Side-chain replacements in a minibinder against a PadR family regulator

The binder covers a surface of the target made of helices, neighbouring strands and their connecting loops, where several arginines lie around a tyrosine and a small nonpolar patch. The target is a PadR family transcriptional regulator from Edaphobacter bradus, possibly one domain of it, and the binder has 64 residues.

Target sequence: MDSSVLDIFILSLLDRGHETTYDLQRQAGLSLGSTVPALRRLEAKRLITRQETFTPGSRPRNAFALTAAGRKLARNGWKPLLDSGRSDDDLEAVLRIAEMARANNAHPVEIKRFLAEASRTRLESAKVEAKAVAQKPQDYVTVRDRWSQARLQAEAKFLTDLADEYRKPTRRTR

Starting binder sequence: MPRFRSLREIENAYRDMFDDIVDLMEEFGDGDSPFYERLADRAKRWYLDAVEQFLEDNPEERGR

Folding the sequences together gives this model.
């Protein structure tokens, strides 16, 4: 894959109706430090085009539109990411992959499996770290060691709970 | 700055500031991303404060 998870996620947001850097920040919480460079990469790869929009009495605003290649990647780029088992990526990347899959009507079982694997990977890392920490004298267990355990377990619990939401029935059965 | 007459006016001012920051970042450089991120954070803080002040001055708009 020649694009990062962030780049494909931005294409997915544009496919879902966002058009401007403001939209991406306001609606999806993306930072300027990551978003502006990503848009430049996508434009350089001809996956998006830039057009100024005008309203009377307003300054021009940049709006981005997907090219045909960009739209294809927006709609299909999540599949390799989900299938490749990138569940050990950082939490933001995992959540973006799951969101793209949901937005493109991936089967709920596939999304659940991906999130459950991301949870399992974190629990495995926590076990490996706990074993290493157990070999330390008690006074050498650091605040950083405790934070790493707390973070991994909190992320794993969150991912498990989120995976379980993919099996919850609606209030109205049909 | 004169009092705003609506939440929409406050959001439009915020959007204009945000777009100015993006334009500057695109013109003057990727190497200053932390600087532009700080500017965007200040604009967002201004926005949130302006909304809070507006709702304090116009309690009837709360919950709308």
């Amino acid at each position: 894959m020649d694009s990062s998870v962030l780049d494909i996620f931005i294409l997915s947001l544009l496919d879902r109706g966002h058009e401007t850097t403001y939209d991406l920040q306001r609606q999806a919480g993306l930072s300027l430090g990551s978003t502006v460079p990503a848009l430049r990469r996508l434009e350089a790869k001809r996956l998006i085009t830039r057009q100024e929009t005008f309203t009377p009495g307003s300054r021009p605003r940049n709006a981005f539109a997907l090219t045909a290649a960009g739209r294809k990647l927006a709609r299909n780029g999540w599949k390799p990411l989900l299938d490749s088992g990138r569940s050990d990526d950082d939490l933001e990347a995992v959540l973006r992959i799951a969101e793209m899959a949901r937005a493109n009507n991936a089967h709920p079982v596939e999304i659940k499996r991906f999130l459950a694997e991301a949870s399992r990977t974190r629990l495995e890392s926590a076990k490996v770290e706990a074993k290493a920490v157990a070999q330390k004298p008690q006074d050498y267990v650091t605040v950083r060691d405790r934070w790493s355990q707390a973070r991994l377990q909190a992320e794993a619990k969150f991912l498990t709970d989120l995976a379980d939401e993919y099996r919850k029935p609606t209030r109205r059965t049909r | 700055m004169p009092r705003f007459r609506s939440l929409r006016e406050i959001e439009n001012a915020y959007r204009d500031m945000f777009d100015d920051i993006v334009d500057l970042m695109e013109e003057f450089g990727d190497g200053d991303s932390p600087f532009y991120e700080r500017l965007a954070d200040r604009a967002k803080r201004w926005y949130l404060d302006a909304v809070e002040q507006f709702l304090e001055d116009n309690p009837e708009e709360r919950g709308r």

All structures and outcomes here are computed, so each verdict reflects a modelled interface and not a laboratory measurement. At the start, the binder's first helix runs past target Y22 and L32, with acidic side chains facing target R26, R50, R59 and R61. Its second helix meets target residues 31 to 33. Each step makes two replacements in the binder and is compared with the baseline, the leading design at that point.

Step 1 replaces Y with L at position 14 and D with S at position 16, and predicted affinity is lower. In the baseline's first helix, Y14 rests against target Y22 and D16 forms a salt bridge with target R61. The variant cannot be placed reliably. Losing the aromatic ring, the charge or both may be responsible, and neither replacement is kept.

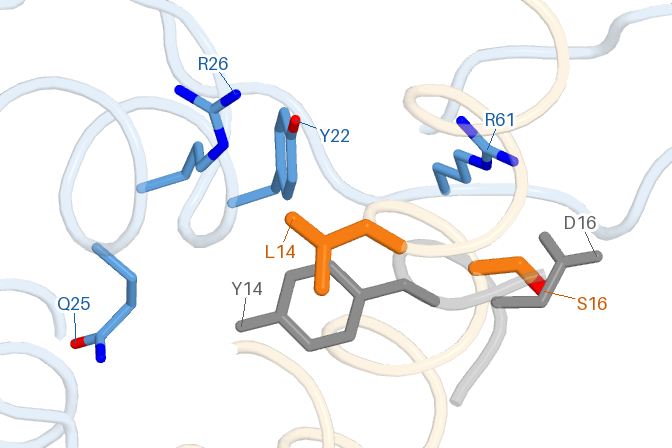
Y to L at position 14 and D to S at position 16 near target Y22 and R61, with old side chains gray, new ones orange and target residues blue. Each close-up shows one of several predicted models, with close polar atoms joined by dashes; the text goes by what most predictions agree on, which may be fewer bonds.

Step 2, E to K at position 11 with E to A at position 37, gives lower predicted affinity. Binder E11 hydrogen-bonds to target Y22 and pairs with R26, while binder E37, in the second helix, bonds to the backbone of target L32 and G33. The variant's binding mode is uncertain, but lysine would plausibly be repelled by R26, and alanine cannot make those bonds. The baseline stands.

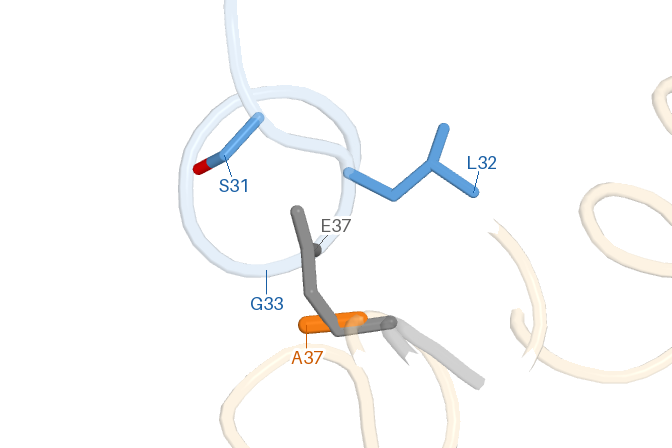
E to A at position 37, beside target S31, L32 and G33.

In step 3, E to L at position 37 and Y to F at position 47 leave predicted affinity about the same. Leucine trades the backbone hydrogen bonds for nonpolar contact with target L32 and G33, and either ring at position 47 only grazes target R26. An acid at position 37 therefore seems dispensable here. The pair is not adopted.

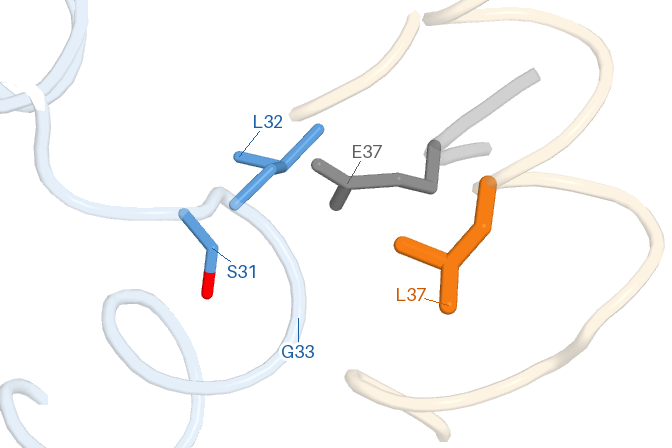
E to L at position 37, beside target S31, L32 and G33.

Step 4 brings R to H at position 15 and Q to A at position 53, and predicted affinity is higher. Binder R15 lies against target Y22 and R61, putting two positive charges close together. Histidine, mostly neutral, keeps those contacts and adds target T20, while binder N12 gains a hydrogen bond from its backbone to R61. Position 53 stays off the interface, so relief of repulsion is a likely, though untested, explanation. Both replacements enter the baseline.

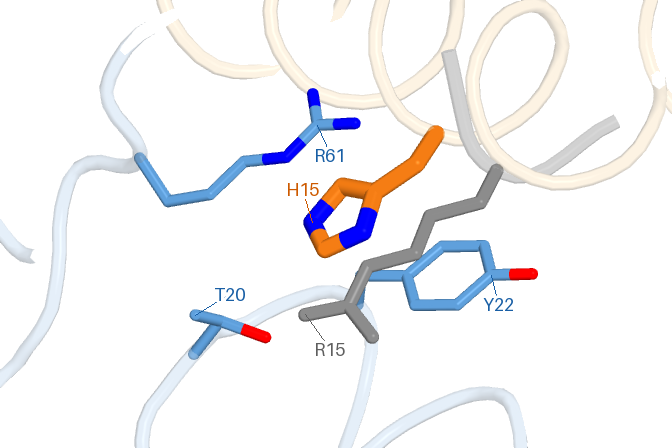
R to H at position 15, among target T20, Y22 and R61.

With D to N at position 19 and Y to F at position 47, step 5 has lower predicted affinity. Asparagine resembles binder D19 in shape but cannot form its salt bridge to target R61, and no dependable complex emerges. Because the change at position 47 was tolerated in step 3, the lost charge is the likelier cause. Both are dropped.

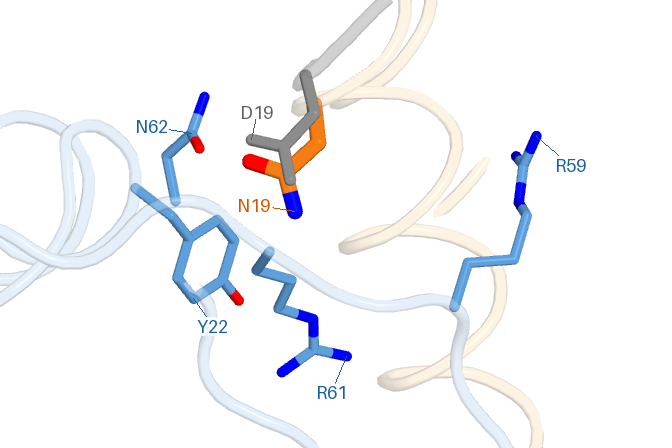
D to N at position 19, near target Y22, R59 and R61.

Step 6 combines E to L at position 11 with V to K at position 22, and predicted affinity is much lower. Leucine cannot maintain the polar links to target Y22 and R26. Lysine puts a long, charged chain where the compact binder V22 sits against target T21. Either could explain why the model finds no settled arrangement, and the baseline is unchanged.

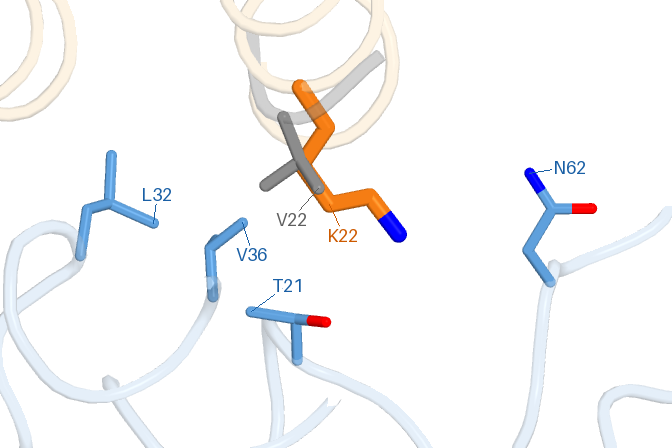
V to K at position 22 near target T21, L32 and V36, with the variant laid onto the earlier pose.

For step 7, D to I at position 19 and S to H at position 33, predicted affinity is much lower. Isoleucine removes the acid facing target R61, and histidine adds bulk where binder S33 only brushes target G33. The variant has no trustworthy placement, though the result agrees with a need for negative charge at position 19. Neither is retained.

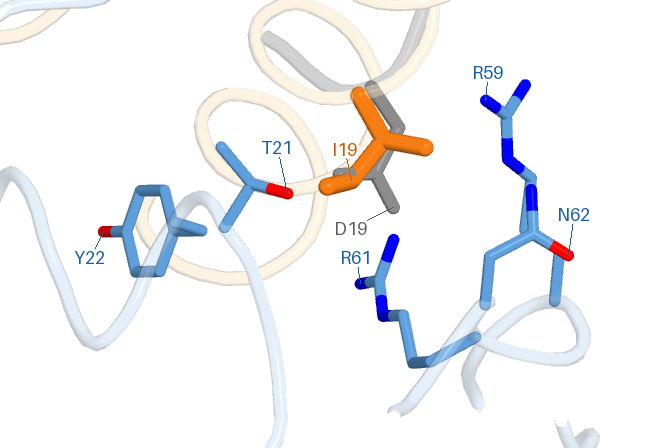
D to I at position 19 near target Y22, R59 and R61, with the variant laid onto the earlier pose.

Step 8 changes D to E at position 19 and D to M at position 30, giving higher predicted affinity. The longer acid leaves target R61 and hydrogen-bonds to the backbone of target T21 and Y22, while its own backbone bonds to target R59. In the binder's loop, methionine gives up a salt bridge with target R40 to lie along V36, P37 and R40. Binder H15 also gains a hydrogen bond to target T20. Better reach and added nonpolar contact may both contribute, and both replacements are carried forward.

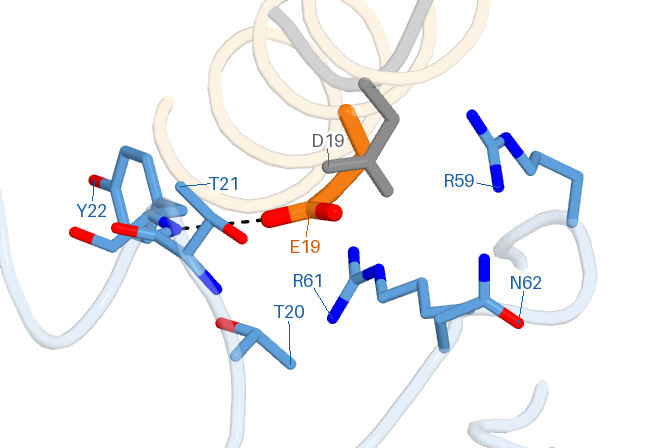
D to E at position 19, near target T21, Y22, R59 and R61.

Step 9 makes E to D at position 26 and Y to R at position 47, and predicted affinity is much lower. Binder E26 touches target V36 and pairs with R50, which a shorter acid may not reach. Arginine at position 47 would bring positive charge near target R26. With the complex poorly defined, both explanations remain conjecture, and the baseline holds.

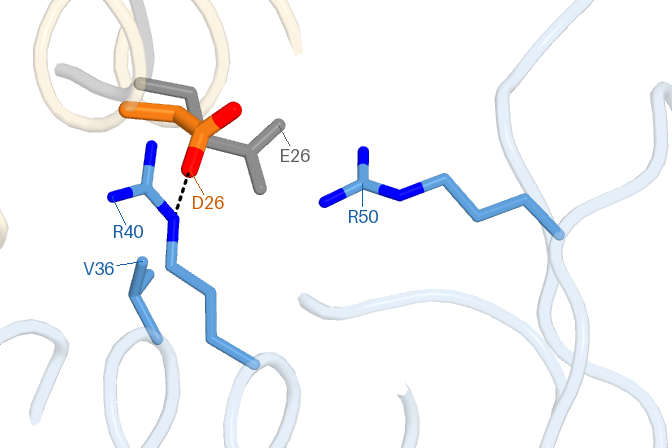
E to D at position 26, near target V36, R40 and R50.

In step 10, E to Y at position 11 and N to W at position 12 make predicted affinity much lower. Tyrosine forfeits the salt bridge to target R26, and tryptophan may crowd the spot where the backbone of binder N12 bonds to target R61. The model cannot position this variant with confidence, and it is discarded.

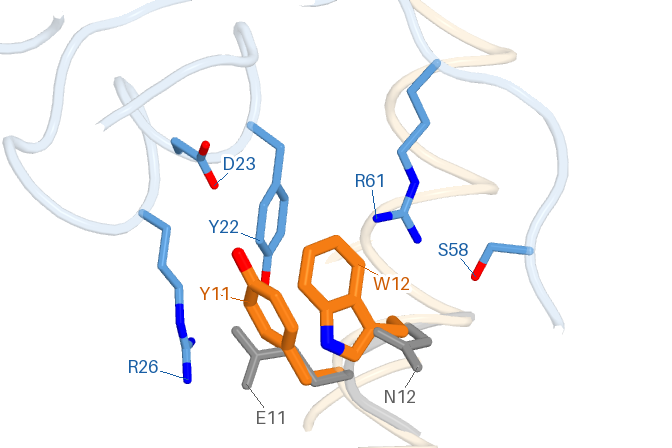
E to Y at position 11 and N to W at position 12 near target Y22, R26 and R61, with the variant laid onto the earlier pose.

Step 11 pairs N to Y at position 12 with D to Y at position 16, and predicted affinity is much lower. Binder D16 nestles against target S58 and R59, bonds to the R59 backbone and pairs with R61. Two large rings probably fit this polar site poorly, although no reliable structure shows how. The baseline remains.

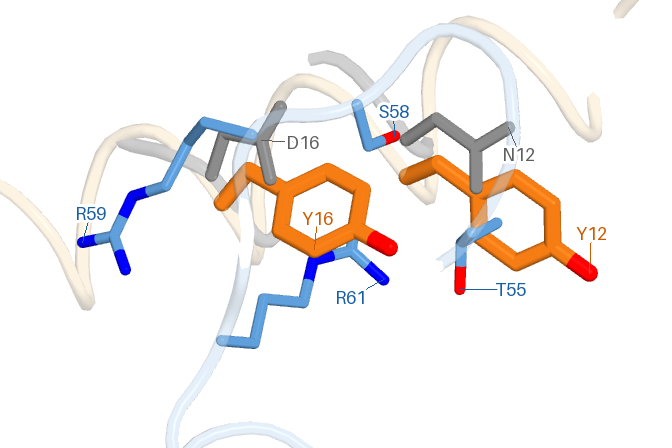
N to Y at position 12 and D to Y at position 16 near target S58, R59 and R61, with the variant laid onto the earlier pose.

After H to S at position 15 and E to Q at position 26 in step 12, predicted affinity is lower. Serine still meets target Y22 and bonds to R61 but loses T20. Glutamine keeps target V36 but not the salt bridge with R50. Binder N12 shifts from target R61 to P56 and G57, and binder D16 gains a bond to target S58, apparently without compensating. Neither replacement is kept.

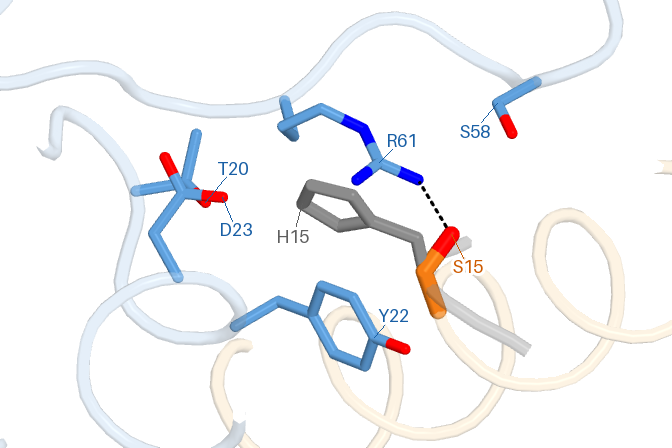
H to S at position 15, near target T20, Y22 and R61.

Step 13, N to F at position 12 with E to D at position 19, yields lower predicted affinity. Phenylalanine lies against target T55, G57 and S58, but the backbone bond from position 12 to R61 disappears. Aspartate returns to target R61 and abandons the backbone of T21 and Y22, while binder H15 loses its hydrogen bonds to target T20 and R61. This network seems worth more than the new ring contact and salt bridges, and the baseline stays.

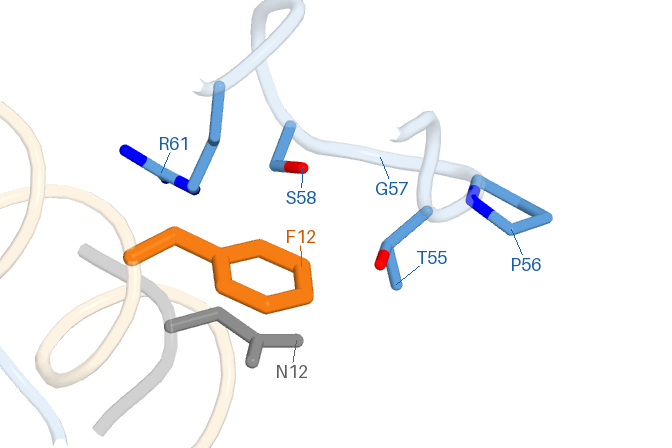
N to F at position 12, beside target T55, G57, S58 and R61.

Step 14 introduces E to D at position 11 and Y to F at position 14, and predicted affinity is lower. Aspartate preserves the salt bridge with target R26 and touches Y22, but no longer hydrogen-bonds to it. Phenylalanine leaves Y22 and only skims target L32. Even these conservative changes appear to loosen the hold on Y22, and both are set aside.

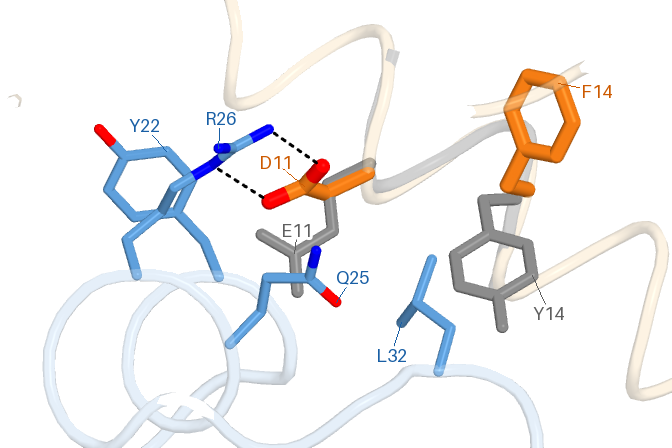
E to D at position 11 and Y to F at position 14 near target Y22, R26 and L32, with the old binder laid onto the new pose.

With A to T at position 13 and M to Y at position 25, step 15 shows higher predicted affinity. Position 13 has no lasting contact with the target. Tyrosine meets target L32 and V36 just as methionine does, and binder M30 loses target P37. The ring may fill the nonpolar patch better, but the contacts alone do not explain the gain. Both replacements join the baseline.

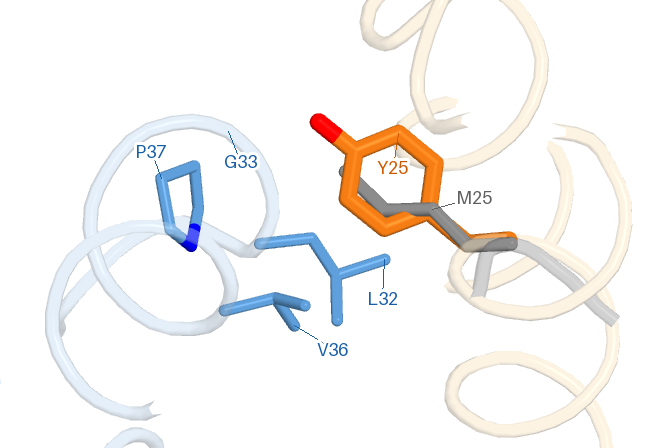
M to Y at position 25, near target L32 and V36.

Step 16 changes Y to L at position 14 and E to G at position 19, and predicted affinity is much lower. Leucine removes the ring beside target Y22. Glycine removes the side chain that bonds to the backbone of target T21 and Y22, and may also weaken the binder's helix. No credible complex is obtained, and neither is adopted.

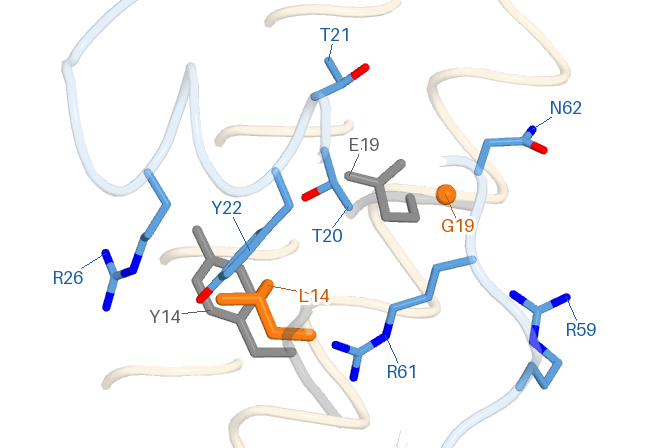
Y to L at position 14 and E to G at position 19, near target T21, Y22 and R59.

In step 17, H to L at position 15 and E to H at position 37 give much lower predicted affinity. Leucine cannot reproduce the hydrogen bonds from binder H15 to target T20 and R61. Histidine may fit poorly against target S31, L32 and G33, even though leucine was tolerated there. The variant's placement is unresolved, and the baseline is retained.

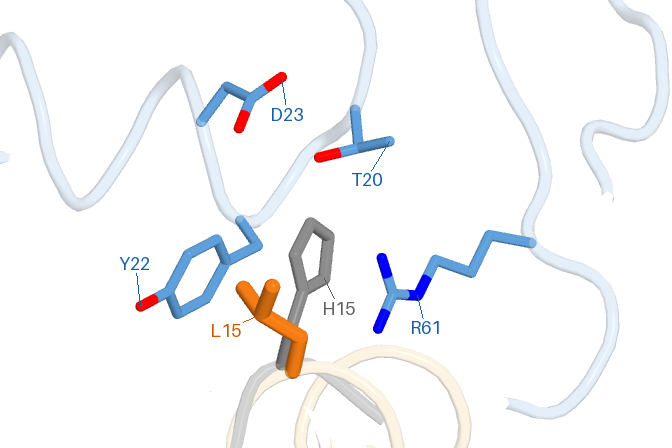
H to L at position 15 near target T20, Y22 and R61, with the variant laid onto the earlier pose.

Step 18 takes H to I at position 15 and D to Y at position 16, and predicted affinity is much lower. Both original side chains engage target R61, and the replacements offer neither histidine's hydrogen bonds nor aspartate's charge. That may be why the modelled complex is unreliable. Both are rejected.

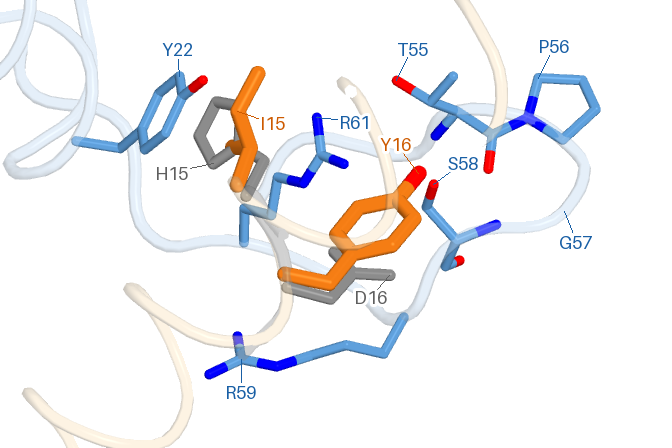
H to I at position 15 and D to Y at position 16 near target Y22, R59 and R61, with the variant laid onto the earlier pose.

Step 19 makes F to Y at position 18 and S to V at position 33, and predicted affinity is higher. Tyrosine keeps the ring's contacts with target T21, Y22 and Q25 but lets go of L32. Valine, like serine, is only marginally in contact with target G33. Elsewhere, binder E37 exchanges its bond to the target L32 backbone for one to S31, and binder Y47 gains a hydrogen bond to target R26. The benefit may thus be indirect and cannot be assigned to either replacement. Both are kept.

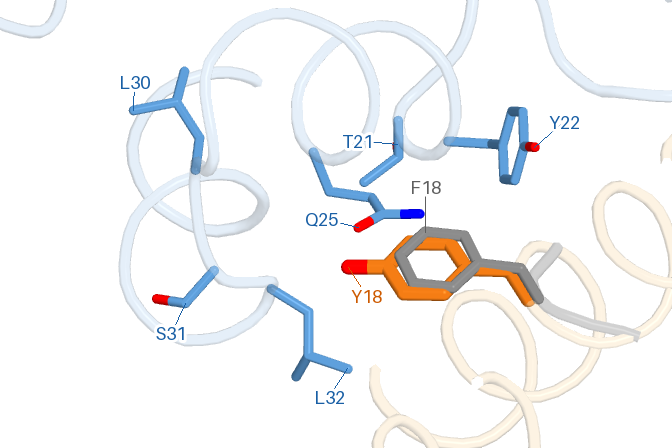
F to Y at position 18, near target T21, Y22, Q25 and L32.

This design is the best overall, with a confidently modelled interface and much higher predicted affinity than the start. It carries T13, H15, Y18, E19, Y25, M30, V33 and A53.

Final binder sequence: MPRFRSLREIENTYHDMYEDIVDLYEEFGMGDVPFYERLADRAKRWYLDAVEAFLEDNPEERGR

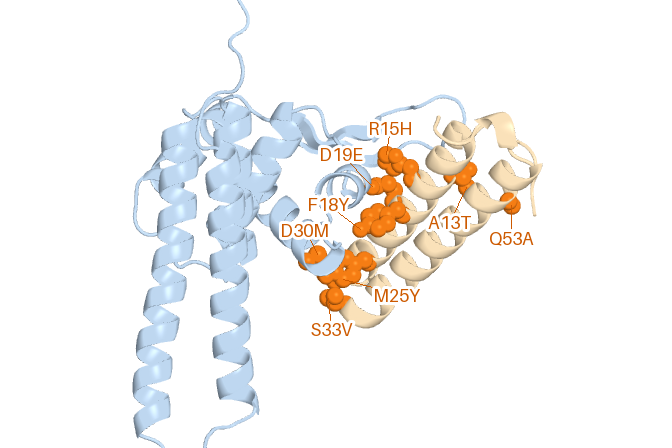
The final complex, with the target pale blue, the binder pale orange and side chains that differ from the start shown as orange spheres.

The predictions favor a binder whose first helix surrounds target Y22 and answers the nearby arginines with acids. Glutamate suits binder position 11, reaching target Y22 and R26, and position 26, reaching R40 and R50. Aspartate at position 16 pairs with target R61, while those at positions 20 and 23, never varied, pair with R59. At position 19, glutamate appears best suited to reach the backbone of target T21 and Y22. Position 15 favors histidine, which can both fit against the surface and hydrogen-bond to target T20 and R61.

The favored design also sets tyrosines at binder positions 14 and 18 against target Y22, valine at position 22 against T21, and tyrosine at position 25 and methionine at position 30 over the nonpolar patch formed by L32, V36 and P37. The second helix adds contacts through positions 37 and 47, where modest changes seem tolerable.

The predictions disfavor positive charge near the target's arginines or at binder position 22, shortened or neutralized acids at positions 11, 19 and 26, bulky rings at positions 12 and 16, aliphatic side chains at position 15, and loss of tyrosine at position 14. Because replacements always come in pairs, each of these preferences is an inference.